The target is a MarR family winged helix-turn-helix transcriptional regulator from Evtepia.

Target sequence: METLNHRAYQVTQLACIVNQLHRMAMRMPPDVLPSGMTISQLSTIGFLYFSQQGDVYQKDIESFFKLRRSTVSSQLDTLEKKGLIQRVPVSHDARLKKLVLTEEGLRISGQVLLVLEQMNDFMIQGLSQEETVVLTNLLRKIEQNLSRIG

Starting nanobody (VHH), numbered sequentially along the chain: QVQLQESGGGLVQAGGSLRLSCTASGRTRSILAMGWFRQAPGKDREFVAAISVRGDGTDNAGSVKGRFTISRDNAKNTVYLQMNSLKPEDTAVYYCAATTGFYSRRSENYDYWGQGTQVTVSS

Modelled complex:
């Protein structure tokens, strides 16, 4: 561990925060969600829940979360194996499959949102409303900078 | 500490509606979720519904899905349980609960409890 007089890099602090969020998700009570769900999988369920009025494709997940195609494909495979989503062909293009929540996926969506919202509330404790708005804007800017690399 | 006060219970005919309220006071800033449990005579306390304090996330027990709706008014520090299409089996003492940790359907995970309000549904 470096001494207190070394400069703390923001990239290192963010990496630590990500690890802590992953641990928080892993410590969820087992009666709430299927075991082994990651923050990314929870977020994908939430995205599909709020997007139910339109068709959602794998590329929409890739674009929204700034993830590589292979990463998203593996994640969707896992969610499908858990019975939470389905890939459904569209009538205009047999190669194009939309993503839909299954009945089980819809059943747990309220719980998924509750978990994500509690994690967010815990993370922002002690921040003012103004500070929360600033944080959201700064995170969006950082996300935009990082997406240019990929 | 946190104090929870329920209101809105009473006697209602089957098919009717009631709205329960639970107002939180004291050190409420640390509360992350609030919910409702119920206990019929001779039975264990049963999860009914939970809501996040700041978000849209809710969880409803299967036995009340589609009939009961949990909601909140943060300006009043109040959580509501709208109970529609009431059945005699909904008769119970309804308890408001709050947690400073992660929510759960298990009663032992809640830190604060109200005194309860009686709901009686007659045939």
């Amino acid at each position: 561990m470096e001494t207190l007089n070394h400069r703390a890099y923001q990239v290192t602090q963010l990496a630590c925060i990500v690890n802590q969020l992953h641990r928080m998700a892993m410590r969820m009570p087992p009666d709430v969600l299927p075991s082994g769900m990651t923050i990314s999988q929870l977020s994908t369920i939430g995205f599909l829940y709020f997007s139910q009025q339109g068709d959602v494709y794998q590329k929409d997940i890739e674009s929204f979360f700034k993830l590589r195609r292979s990463t998203v494909s593996s994640q969707l495979d896992t969610l499908e194996k858990k019975g939470l989503i389905q890939r459904v062909p569209v009538s205009h293009d047999a190669r194009l499959k939309k993503l839909v929540l299954t009945e089980e996926g819809l059943r747990i969506s309220g719980q998924v949102l509750l978990v994500l919202e509690q994690m967010n509330d815990f993370m922002i404790q002690g921040l003012s409303q103004e500070e929360t708005v600033v944080l959201t804007n700064l995170l969006r800017k950082i996300e935009q900078n990082l997406s240019r690399i990929g | 500490q946190v104090q929870l006060q329920e209101s809105g219970g009473g006697l209602v005919q089957a098919g009717g509606s009631l709205r329960l309220s639970c107002t939180a006071s004291g050190r409420t800033r640390s509360i992350l979720a609030m919910g409702w449990f119920r206990q019929a005579p001779g039975k264990d306390r049963e999860f009914v519904a939970a809501i996040s304090v700041r978000g849209d996330g809710t969880d409803n027990a299967g036995s009340v899905k589609g009939r009961f709706t949990i909601s909140r008014d943060n300006a009043k520090n109040t959580v509501y349980l709208q109970m529609n299409s009431l059945k005699p089996e909904d008769t119970a003492v309804y308890y408001c609960a709050a947690t400073t940790g992660f929510y759960s359907r298990r009663s032992e995970n809640y830190d604060y409890w109200g005194q309860g309000t009686q709901v009686t549904v007659s045939s």

All structures and binding effects described here are computed predictions, not measurements.

The first candidate carries G101→R/R105→Y, both in CDR3. The starting nanobody cannot be placed reliably on the target, so the old residues have no contacts to describe. Predicted affinity rises, and this candidate becomes the reference, the design on which further mutations are made. Binder R101 forms a backbone hydrogen bond with target Q118. Binder Y105 lies against target D31 and V32, with a backbone hydrogen bond to D31 and a hydrogen bond to Q111. The ring may help seat CDR3 on this target loop, though either mutation could be responsible.

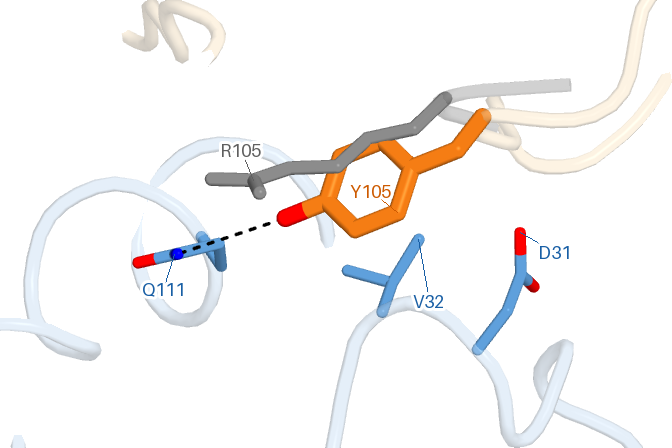
R105→Y beside target D31, V32 and Q111, with the old side chain gray, the new one orange and target residues blue. Here and below, any dashes link polar atoms that lie close in one sampled model; the text counts only contacts that most of the models share.

Next comes D56→G/Y105→F. In CDR2, D56 sits near the like charge of target E117, while Y105 contacts target D31, V32 and Q111. The candidate scores below the reference and has no dependable binding geometry. Phenylalanine lacks the tyrosine hydroxyl and glycine may loosen CDR2, and either cost could outweigh any relief of charge repulsion.

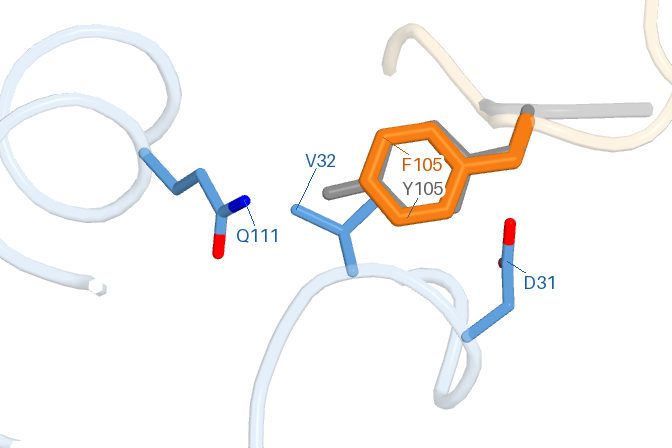
Y105→F with target D31, V32 and Q111.

D59→E/Y105→Q alters two neighbours of target Q111: CDR2 residue D59 rests against it, and Y105 hydrogen-bonds to it while covering target D31 and V32. The modelled interface deteriorates sharply, and no new contacts can be assigned. Glutamine probably cannot replace the flat ring, and the longer glutamate may fit poorly.

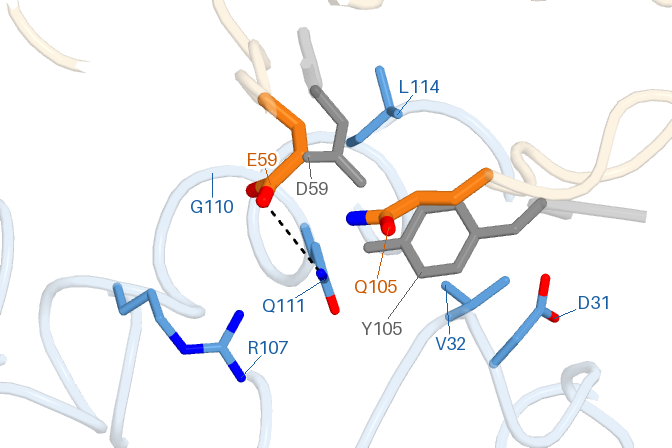
Y105→Q and D59→E with target D31, V32, Q111 and nearby helix residues.

In CDR1, R29→D/S30→A replaces residues that only graze target G126 and Q125, respectively. Predicted affinity falls, and the nanobody's placement becomes uncertain. Such faint contacts do not explain the loss, although the charge reversal might affect the loop's shape or overall electrostatics.

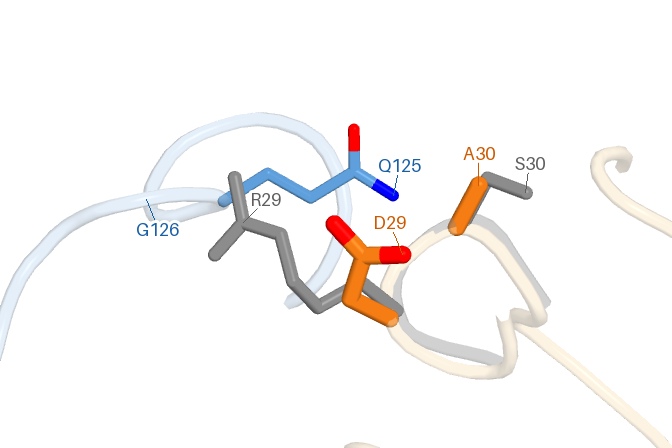
R29→D/S30→A superimposed on the reference pose, near target Q125 and G126.

G57→S/Y105→V changes a CDR2 glycine that has a backbone hydrogen bond to target E117, along with the tyrosine lying on target D31 and V32. The modelled interaction gets much weaker, with no clear docking arrangement. Serine may resist a backbone shape that glycine adopts easily, and valine offers less reach than tyrosine.

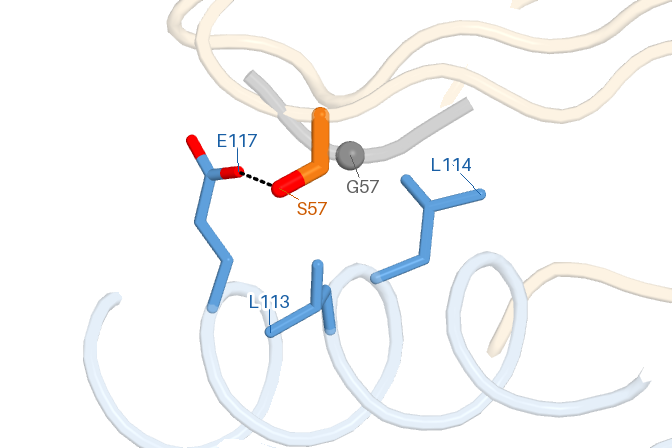
G57→S with target L113, L114 and E117.

A33→H/Y105→R enlarges a CDR1 alanine that brushes target Q118 and restores the original arginine in place of the ring on target D31 and V32. This scores below the reference, and the complex is no longer well defined. Since binder R101 is still present, the result fits a role for Y105, but crowding by histidine could also account for it.

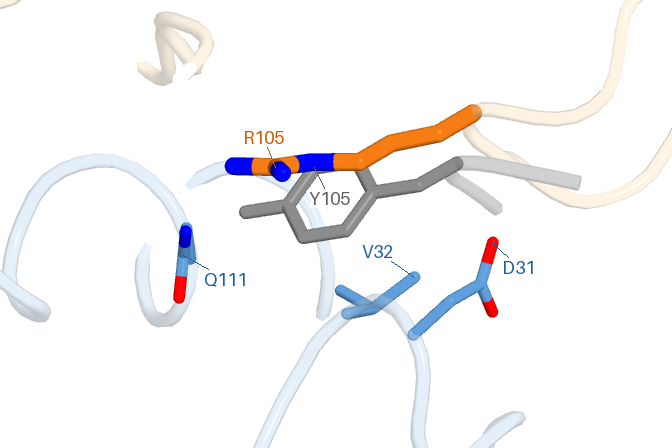
Y105→R beside target D31, V32 and Q111.

Both mutations in G57→E/D59→V lie in CDR2, where G57 makes its backbone hydrogen bond to target E117 and D59 leans on target Q111. Predicted affinity falls steeply, leaving no trustworthy contacts. A new carboxylate near target E117 is plausibly repelled, and valine may be a poor partner for the polar glutamine.

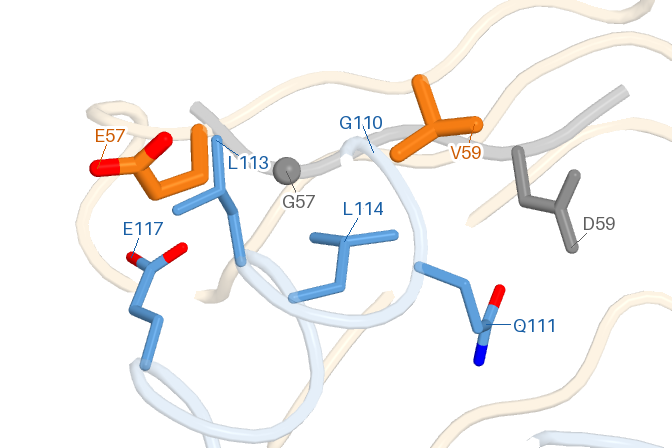
G57→E/D59→V with target G110, Q111, L113, L114 and E117.

L32→S/Y103→M involves two residues with backbone hydrogen bonds to target Q118. L32 in CDR1 also nestles against target Q118, D121 and F122, and Y103 in CDR3 against target V32 and L114. The modelled interface deteriorates greatly, and no settled pose emerges. Lost nonpolar packing is a likely cause, since serine is small and polar and methionine has no rigid ring.

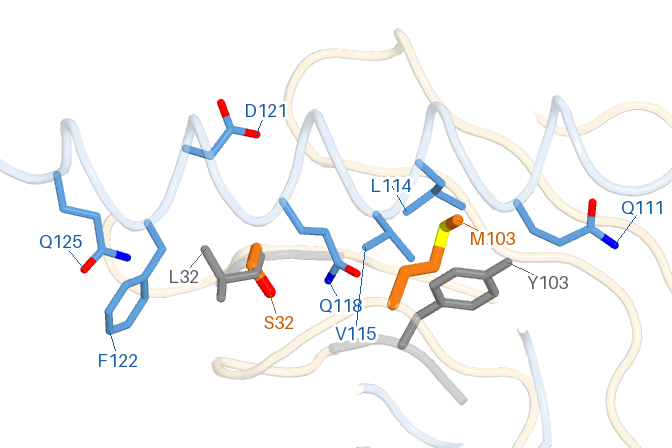
L32→S/Y103→M overlaid on the reference pose, with target residues including L114, Q118, D121 and F122.

With L32→V/R54→Y, the same leucine beside target Q118, D121 and F122 is shortened, and CDR2 gives up an arginine that forms a salt bridge with target D121. The candidate scores far below the reference and cannot be docked with confidence. Reduced packing, the missing charge pair or the bulk of tyrosine may each contribute.

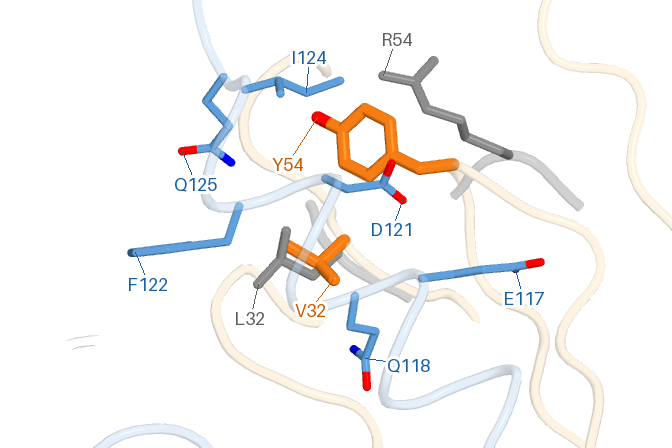
L32→V/R54→Y placed on the reference pose, with target residues including E117, Q118, D121 and F122.

V53→S/D56→E modifies CDR2 at a valine in light contact with target D121 and at the aspartate near target E117. The modelled interaction gets stronger, and both mutations pass into the new reference. Binder S53 just reaches target E117 and D121, while E56 still faces the like charge of target E117. These contacts do not clearly explain the gain, though a small hydroxyl group may suit the acidic surface better than valine.

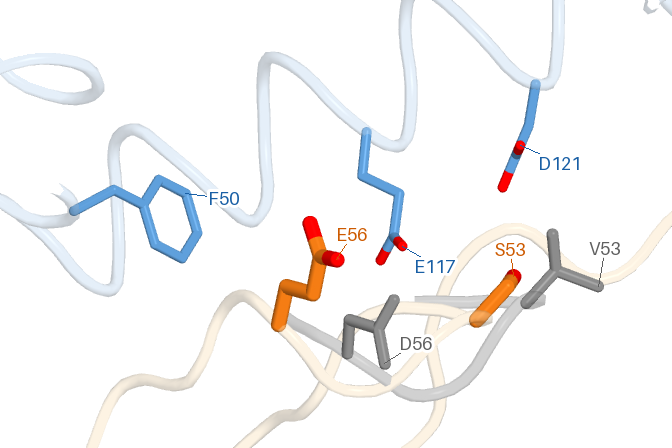
V53→S/D56→E with target F50, E117 and D121.

Also in CDR2, I51→W/D59→N replaces an isoleucine that skims target L114 and an aspartate that now both touches and hydrogen-bonds to target Q111. There is a large fall in predicted affinity, and the binding mode is unresolved. Position 51 usually points into the nanobody's own fold, where tryptophan may be too big, and neutral asparagine may bond less well to the glutamine.

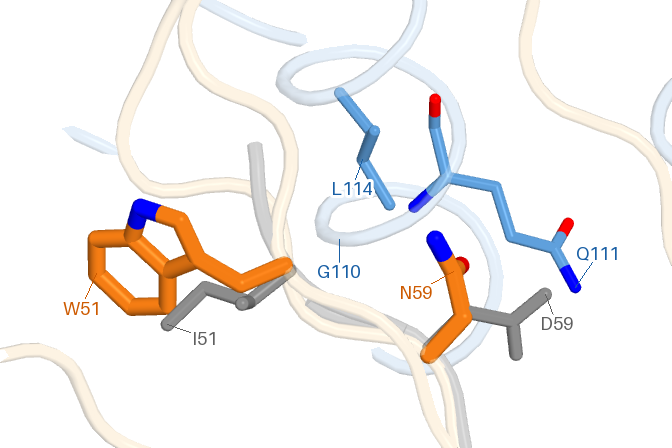
I51→W/D59→N superimposed on the reference pose, near target G110, Q111 and L114.

R101→K/Y105→T revisits CDR3, where R101 has its backbone hydrogen bond to target Q118 and Y105 engages target D31, V32 and Q111. The modelled interface deteriorates. Binder K101 only grazes target Q118. Binder T105 keeps the backbone bond to target D31 and adds another hydrogen bond there, but lacks the ring's packing and the bond to Q111. Elsewhere, binder S53 gains a hydrogen bond to target D121, and binder F102 stops packing against target V115. The added polar contacts apparently do not make up for the losses.

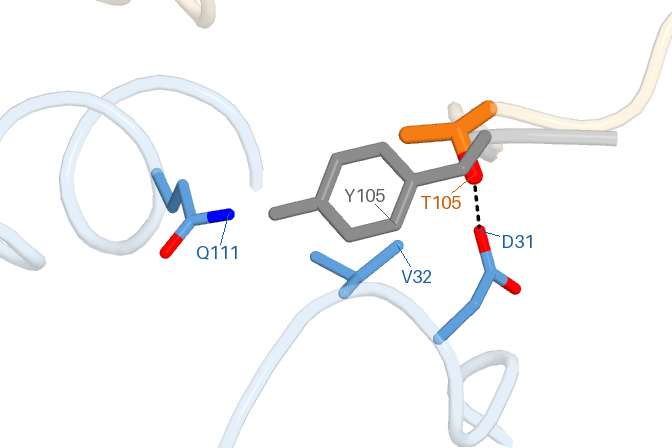
Y105→T with target D31, V32 and Q111.

S30→T/G55→R enlarges two residues with marginal contacts, S30 in CDR1 to target Q125 and G55 in CDR2 to target E117. The result scores below the reference. Binder T30 remains marginal, while R55 lies along target E117 and forms a salt bridge with target D121. Binder R54 loses its own bridge to that aspartate, and binder E56 is no longer close to target E117. The adjacent arginines may compete for one partner, although the contacts alone do not explain a net loss.

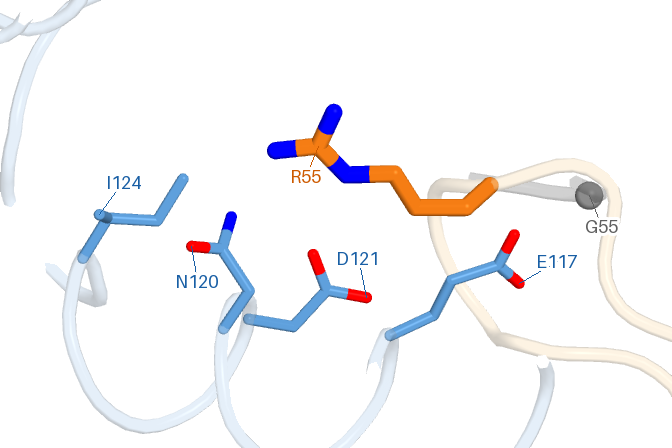
G55→R with target E117, N120, D121 and I124, the reference binder overlaid on the candidate's pose.

In I31→T/E56→L, the CDR1 isoleucine has no consistent target contact, and the CDR2 glutamate sits close to the negative charge of target E117. Predicted affinity rises markedly, making this the reference. Binder T31 lightly touches target D121, and binder L56 makes a backbone hydrogen bond to target E117. Binder S53 now hydrogen-bonds to target E117 and D121, and binder A33 settles against target Q118. Meanwhile, binder L32 loses its packing and backbone bond with target Q118, and binder R54 its salt bridge. Removing the repelling charge probably lets CDR2 fit the acidic helix better, though T31 may share the credit.

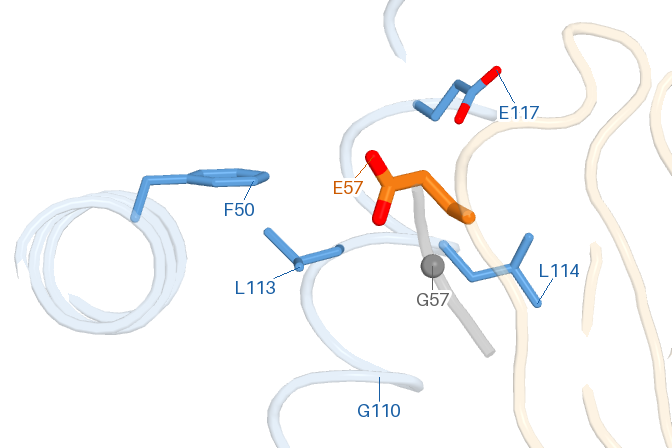
G57→E, from a separate candidate, with target F50, G110, L113, L114 and E117.



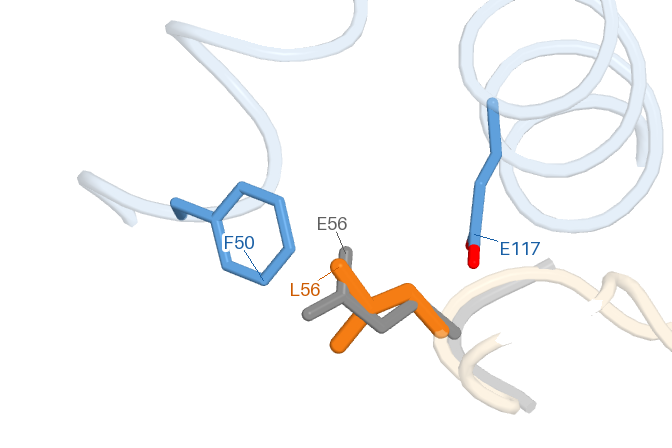
E56→L with target F50 and E117.

One candidate, G57→E/S104→N, precedes I31→T/E56→L in the run and is built on the earlier reference that still has I31 and E56. There, G57 in CDR2 skirts target G110, L113, L114 and E117, and S104 in CDR3 hydrogen-bonds to target D31. The modelled interaction gets far weaker than in that reference, with no reliable pose. Glutamate may be both too large and too negative for this spot, while asparagine may disturb the bond to target D31.

G55→H/Y105→K is made on the reference containing T31 and L56, where G55 brushes target E117 and Y105 covers target D31 and V32, with a backbone hydrogen bond to D31. It scores far below that reference. Binder H55 rests on target E117 and hydrogen-bonds to target D121, but K105 retains only the backbone bond. Binder L32 regains packing with target Q118, R54 its salt bridge, and G57 its backbone bond to target E117. In exchange, binder A33 and S52 lose their packing with target Q118 and L114, respectively, and binder S53 its bond to target E117. The missing ring and a shifted CDR2 are both plausible causes.

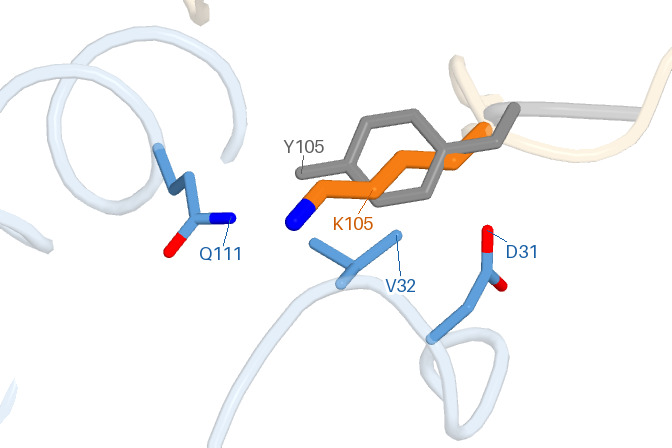
Y105→K with target D31, V32 and Q111.

The best design overall carries I31→T/V53→S/D56→L/G101→R/R105→Y. It scores far above the starting nanobody and has a confidently predicted interface.

Final sequence: QVQLQESGGGLVQAGGSLRLSCTASGRTRSTLAMGWFRQAPGKDREFVAAISSRGLGTDNAGSVKGRFTISRDNAKNTVYLQMNSLKPEDTAVYYCAATTRFYSYRSENYDYWGQGTQVTVSS

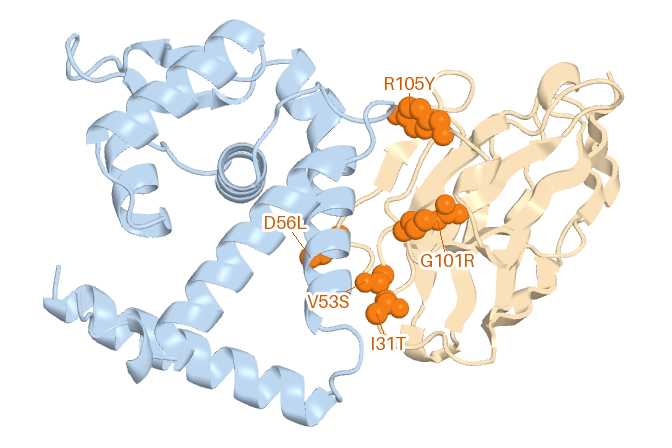
The final complex, with the target pale blue, the binder pale orange and side chains that differ from the start as orange spheres.

The predictions favor an aromatic CDR3. Binder F102 lies among target M24, R27, M28, P29, V115, Q118, M119 and F122, binder Y103 covers target V32, L114 and V115, and binder Y105 rests on target D31 and V32. Hydrogen bonds accompany this packing, with backbone bonds linking binder R101 and Y103 to target Q118, and binder S104 bonding to target D31.

Opposite the target's acidic E117 and D121, the models favor small hydroxyl side chains at binder positions 52 and 53 and an uncharged residue at 56, supported by backbone bonds from R54 and L56. Binder A33 and D59 complete the contact with this helix at target Q118 and Q111.

The predictions argue against replacing binder Y105, giving position 57 a side chain, changing D59, shrinking L32 or enlarging G55. Every candidate with one of these mutations scores below its reference, although each also carries a second mutation, so the individual costs remain inferences.